# A minibinder for an (S)-ureidoglycine aminohydrolase cupin domain-containing protein

The target is an (S)-ureidoglycine aminohydrolase cupin domain-containing protein from leotiomyceta.

Target sequence: MQLIRTQTTASPAHLTSGFYKIEAGPSKPASYDFEETKYVLSGQIDVLDEATGITHHLVAGDFAFFHVGSKVQFSTKSSGIAFYAVTRPVRVAHPNLRGREEKTSKL

Starting binder: GDDDFDFVFDFEFDEGDLSEEQRRRLKAMAVEFVLFMQDVLEEMEEDDDDDDDDRRRRRKGIVVIPGKKLPRRFRRAQRQFRQLLRRLQSS

The two are predicted to dock like this:
Amino acid sequence: MQLIRTQTTASPAHLTSGFYKIEAGPSKPASYDFEETKYVLSGQIDVLDEATGITHHLVAGDFAFFHVGSKVQFSTKSSGIAFYAVTRPVRVAHPNLRGREEKTSKL
Amino acid sequence: GDDDFDFVFDFEFDEGDLSEEQRRRLKAMAVEFVLFMQDVLEEMEEDDDDDDDDRRRRRKGIVVIPGKKLPRRFRRAQRQFRQLLRRLQSS
Repeated sequence: MQLIRTQTTASPAHLTSGFYKIEAGPSKPASYDFEETKYVLSGQIDVLDEATGITHHLVAGDFAFFHVGSKVQFSTKSSGIAFYAVTRPVRVAHPNLRGREEKTSKL
Repeated sequence: GDDDFDFVFDFEFDEGDLSEEQRRRLKAMAVEFVLFMQDVLEEMEEDDDDDDDDRRRRRKGIVVIPGKKLPRRFRRAQRQFRQLLRRLQSS
């Protein structure tokens, strides 16, 4: 199987996945010292890319990649849900994330 | 044992209702997404390798791929993800 190559240098390499949810309201800034893939599942997610000044209007089925160094602002006129994969450790230990224990024994 | 066996995968949501098969499928999709983007970026580096002096001035933007241009296998994933999300939200 091909080794995952990331822009981060952490050892071991980390891949964390989850669901992103956004509701209408003030824009939400984000900065990336990791990589993210975001796949929109429903609704709409607007992404202002601060590097380019372009706002991307993502809808269900659309895919976005955020490289290390990305700076964006997320918003929506309604709501949006996406599945993401990020190249960083999980930020909040969840009780059902026993994979931390399995990681030390399996991965 | 090489360092690629030290690859750590975690979910950032309550997965208590997921079957083992669903967890494997989600992990495989996350890995596939990252591998797909690595291939895309490698092709972009070949085409966007500007050796001129404006490389520092060019701001690197995020990559957006409309659903119509994604590999067909990603379209099936959308339906599966939405069904799964409904289960996770039904509590």

Every structure and outcome here reflects a prediction model's view of the interface, not a laboratory measurement.

## The binder's strands and their surroundings

The first mutant, F11H, is predicted to destabilize the complex relative to the starting design, our baseline. F11, in binder strand 1, packs against target S17, whereas the more polar histidine finds no lasting partner. The pose shifts, and binder V8 pairs its backbone with target S17, suggesting that the phenylalanine helps hold the strand in register.

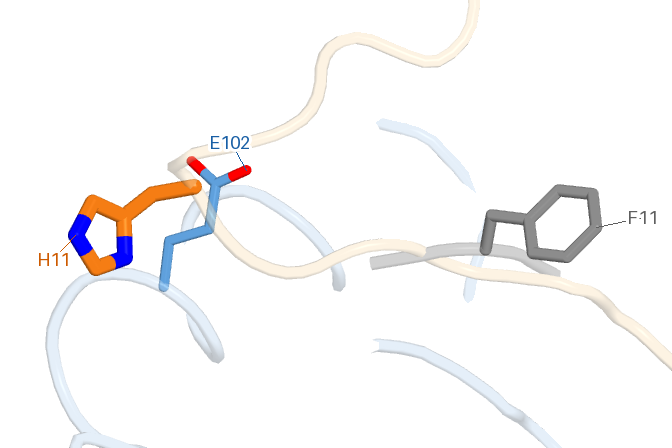
F11H near target E102, with the old binder overlaid on the new pose, the old side chain gray, the new one orange and target residues blue. These views use one predicted model apiece and draw its polar contacts as dashes; the text follows the consensus of the predictions, so the two can differ.

V63I, in strand 2, is expected to bind about as well as the baseline. Both residues pack on target F65 and hydrogen-bond with it backbone to backbone. Valine and isoleucine are both β-branched and suit strands, so the extra carbon seems to matter little.

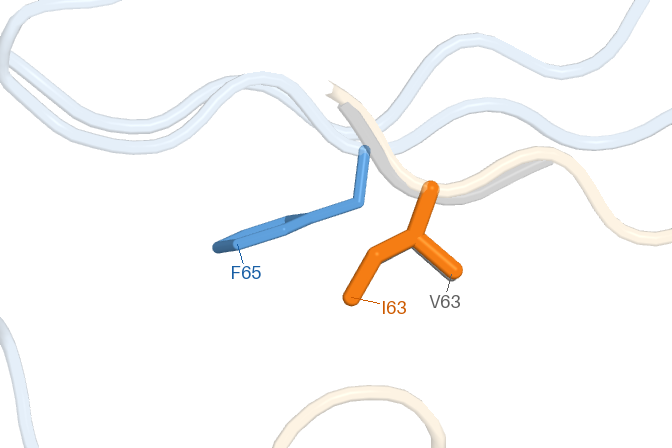
V63I beside target F65.

Swapping R82A in helix 3 leaves predicted stability essentially unchanged. The arginine only grazes target L41, and alanine has no persistent contact, so there is apparently little to lose.

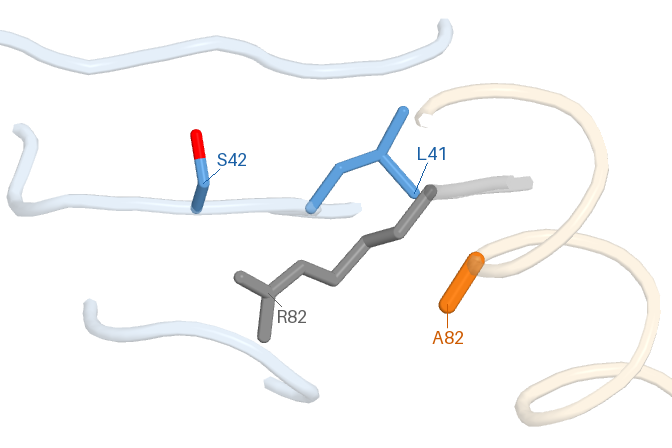
R82A with target L41 and S42.

R59P, in helix 2, is also predicted to be neutral. The arginine's faint contact with target A51 and T52 disappears, as does the hydrogen bond from the binder's K60 backbone to target H67. Neither looks essential, and the baseline stays.

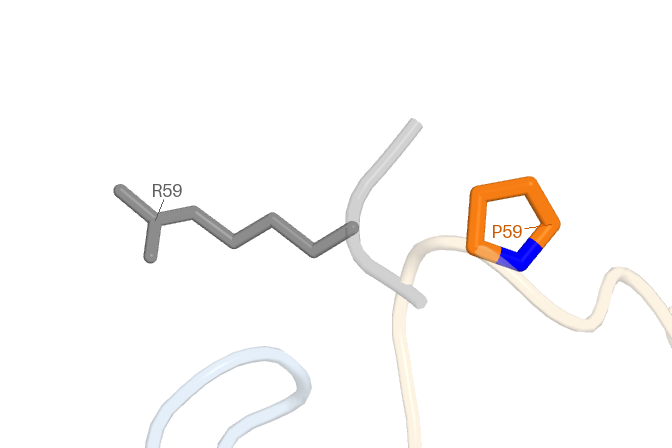
R59P, with the old binder overlaid on the new pose and no target residue close enough to draw.

The D6A mutant is expected to be a weaker binder. In the loop before strand 1, D6 only brushes target P12 and A13, while alanine makes a backbone hydrogen bond with A13. However, binder V8 loses target P12, and binder E12 loses target V90 and the R91 backbone. The local gain may come at the expense of the strand's wider fit.

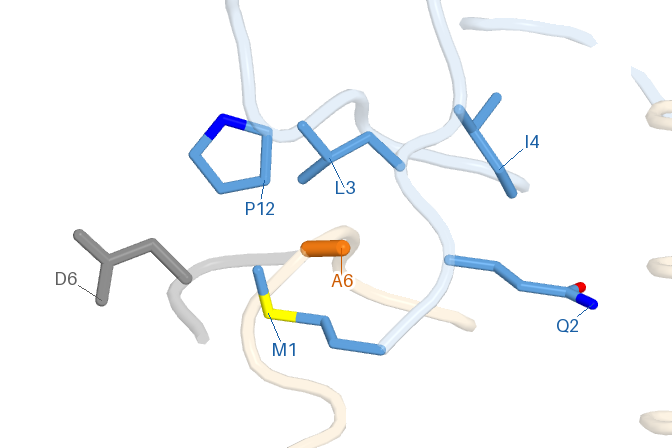
D6A near target I4 and P12, with the old binder overlaid on the new pose.

## Helix 3 and the loop after strand 1

F81A is predicted to stabilize the complex. From helix 3, the phenylalanine packs on target Y39, L41 and F83, and alanine keeps only L41. Other binder residues take up the vacated partners: M29 reaches target F83, and F74 packs on target Y39 and F63, although L88 loses target F19. The bulky ring may have kept the helices from settling against this hydrophobic surface. F81A joins the baseline.

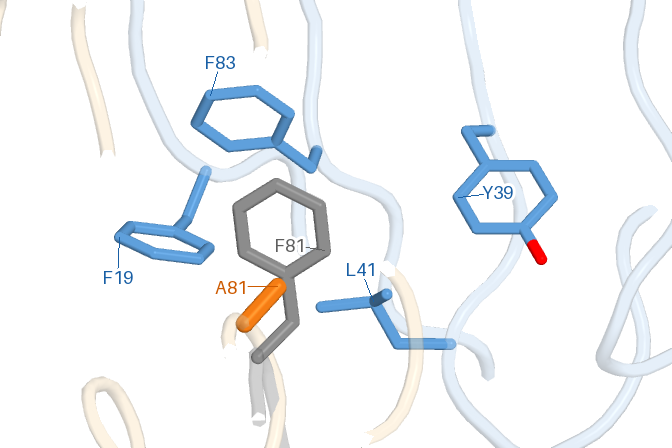
F81A among target F19, Y39, L41 and F83.

With D14G, the design is expected to be a weaker binder. Neither residue at this loop position holds a steady contact, and binder Q38 and L88 even gain packing, so the contacts do not explain the result. Glycine's flexibility could make the loop harder to order. D14 is retained.

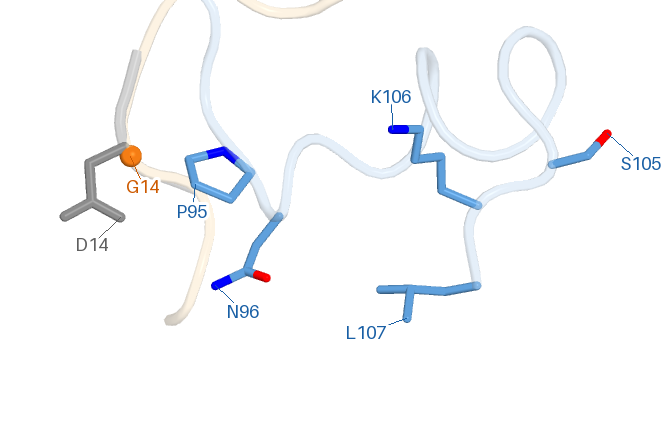
D14G near target P95, N96 and S105 to L107.

The Q78R mutant is expected to be a stronger binder. The glutamine in helix 3 packs on target Y39. Arginine keeps that contact, extends to target L41 and hydrogen-bonds to its backbone, a plausible benefit of a long chain ending in hydrogen-bond donors. In helix 1, binder L26, L35 and Q38 also pick up target F19, Q2 and I4, respectively. The baseline now carries F81A and Q78R.

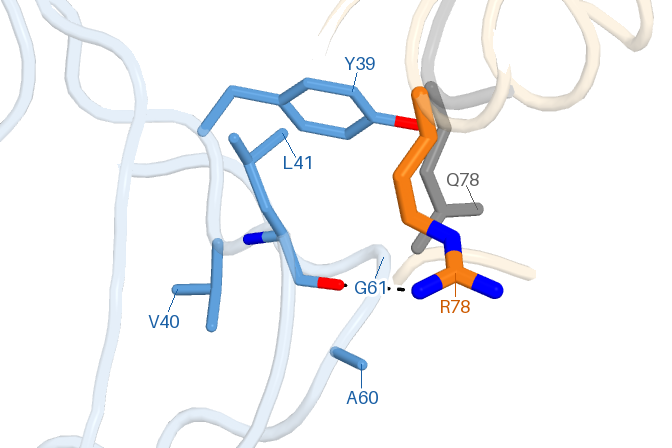
Q78R alongside target Y39, V40 and L41.

## Along the paired strands

G67A, in the loop after strand 2, makes no appreciable difference to predicted stability. Alanine preserves the hydrogen bond from the binder's backbone to target D62 and adds packing on target G61. There seems to be room for a methyl group but little reward for it.

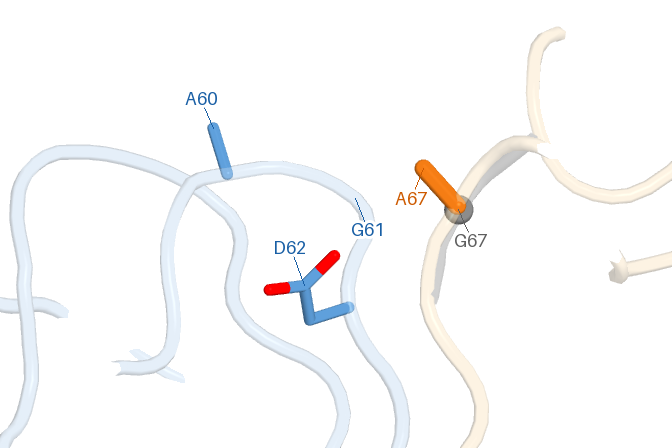
G67A beside target G61 and D62.

Back in strand 1, V8K is expected to be neither a stronger nor a weaker binder. Like valine, lysine packs on target P12 and H14 and pairs with the backbone of target A13 and L15. Backbone bonds need no particular side chain, and lysine's hydrocarbon stem can probably supply the packing.

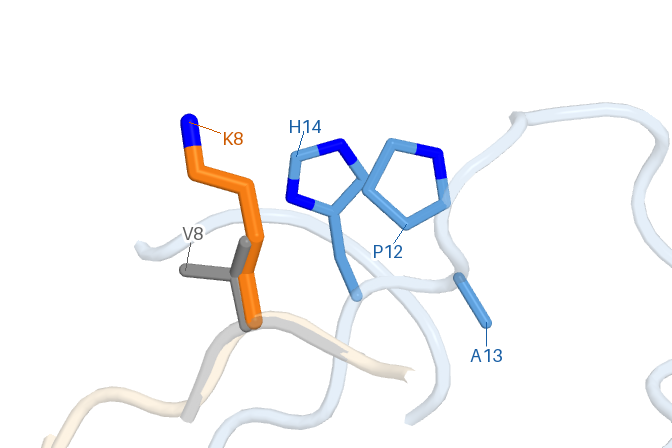
V8K with target P12, A13 and H14.

Predicted stability also holds level with G61L, in the loop before strand 2. Glycine lies in loose contact with target D49, T52 and H67. Leucine packs on H67 and makes backbone hydrogen bonds to it and to target S70. Meanwhile, binder I62 loses target V47, D49 and H56, so gains and losses may cancel.

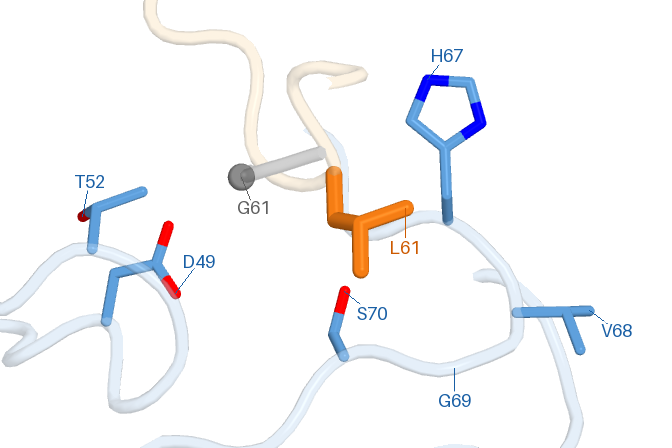
G61L near target D49, T52, H67 and S70.

D10N is expected to match the baseline in binding strength. Removing this charge from strand 1 preserves the backbone pairing with target L15 and S17 and the packing on target V90, and adds contact with target E101. Binder E15 and K27 form salt bridges with target R100 and E102, but binder R23 also nears the like-charged R100, which may offset them. None of these four swaps is carried forward.

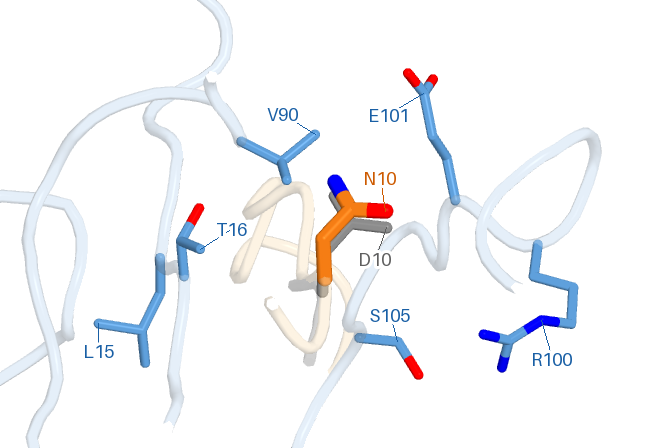
D10N with target L15, V90, R100 and E101.

## Helix 1

L26Q is predicted to destabilize the complex severely. The leucine packs on target F19 and F83, whereas glutamine keeps only a slight touch of F83. A polar amide is probably a poor partner for these aromatic rings. The effect extends to helix 3, where binder R78 loses its packing and hydrogen bond with target L41.

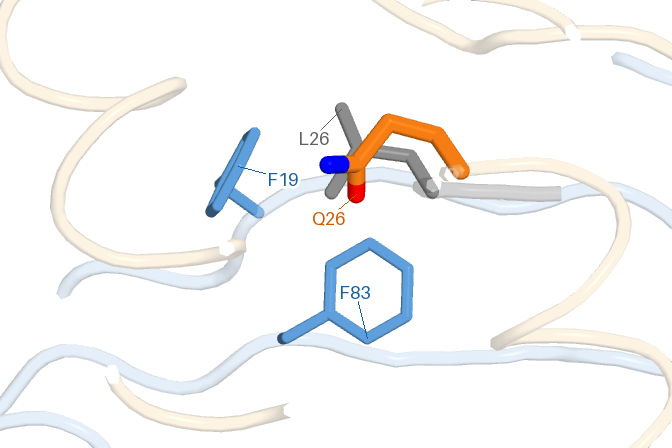
L26Q next to target F19 and F83.

For Q38M, predicted stability stays about where it was. Methionine packs on target I4 and R5 just as glutamine does, but cannot make glutamine's hydrogen bond to the R5 backbone. That bond appears dispensable.

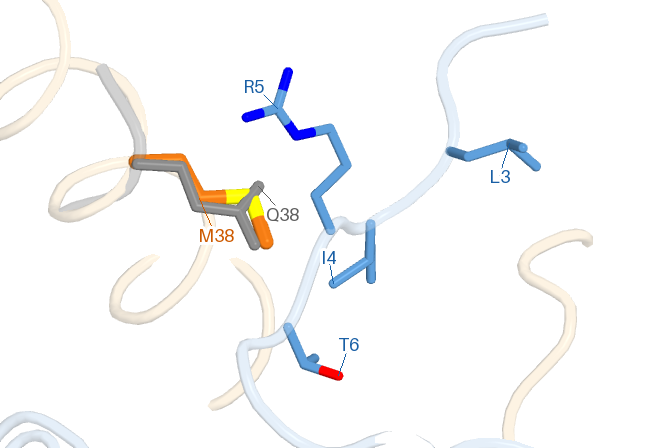
Q38M beside target I4 and R5.

The L26Y mutant is expected to be a far weaker binder. Tyrosine keeps no stable contact with target F19, F83 or any other target residue. Binder F74 also loses target Y39, and binder R78 loses its hydrogen bond to target L41. Taken with L26Q, this suggests that the site needs a compact, nonpolar side chain, and that an aromatic ring with a hydroxyl is no substitute.

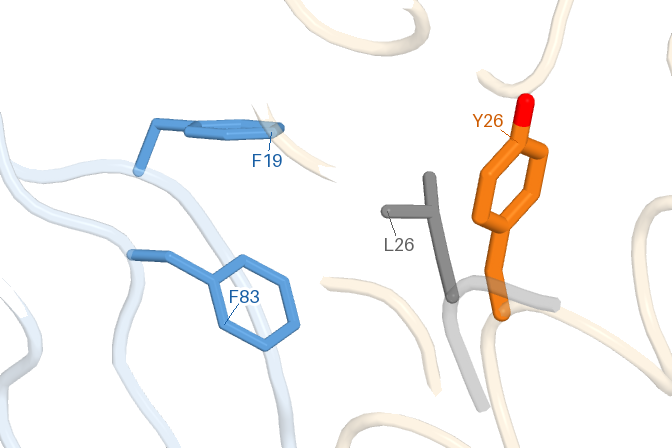
L26Y next to target F19 and F83.

Finally, Q38R is predicted to neither stabilize nor destabilize the complex. Arginine gives up glutamine's packing on target I4 and R5 and its hydrogen bond, and merely skims target Q2, L3 and R5. Binder F7 and V34 gain target L3 and I4, perhaps compensating. As with methionine, the position seems tolerant, and Q38 stays.

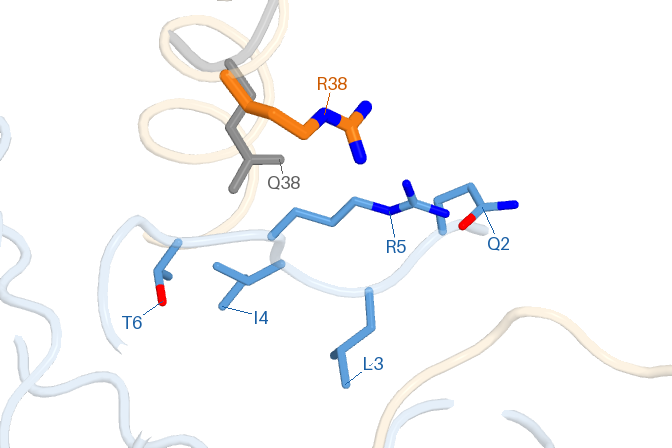
Q38R near target Q2 to T6.

## The whole interface

The best design is the starting binder with F81A and Q78R. It is expected to be a stronger binder than the start, and its interface is predicted with confidence.

Final binder: GDDDFDFVFDFEFDEGDLSEEQRRRLKAMAVEFVLFMQDVLEEMEEDDDDDDDDRRRRRKGIVVIPGKKLPRRFRRARRQARQLLRRLQSS

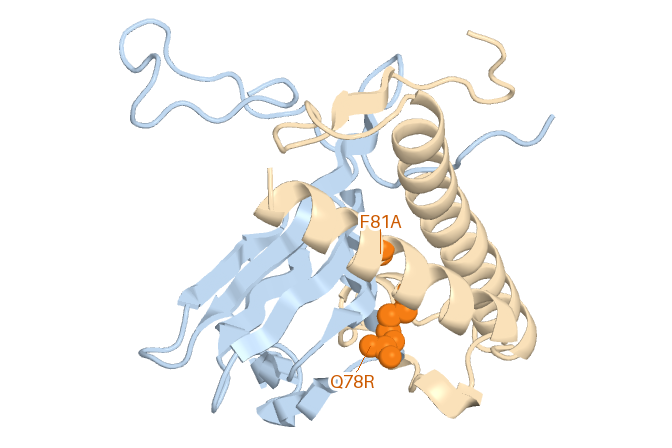
The final complex, with the target pale blue, the binder pale orange and the changed side chains, R78 and A81, as orange spheres.

The predictions favor a binder that pairs with two target strands and covers the hydrophobic surface between them. Binder V8, D10 and E12 pair with the backbone from target A13 to S17, while binder V63 and I65 pair with target F65 and F63. Positions 8, 10 and 63 accept the alternatives tried, but position 11 does better with phenylalanine than histidine. Binder E12 adds a salt bridge to target R88, and binder F33 and M37 pack around target F63, though these three positions are untested.

The clearest preference is for leucine at binder position 26, against target F19 and F83. Near target Y39 and L41, the predictions favor a small side chain at binder position 81 and a long hydrogen-bond donor, arginine, at 78. Binder positions 38, 59, 61, 67 and 82 tolerate the swaps tried without gaining from them.

They disfavor glutamine or tyrosine at 26, a bulky ring at 81, and replacing loop aspartates D6 and D14 with alanine and glycine, respectively, even though those aspartates have little or no contact with the target.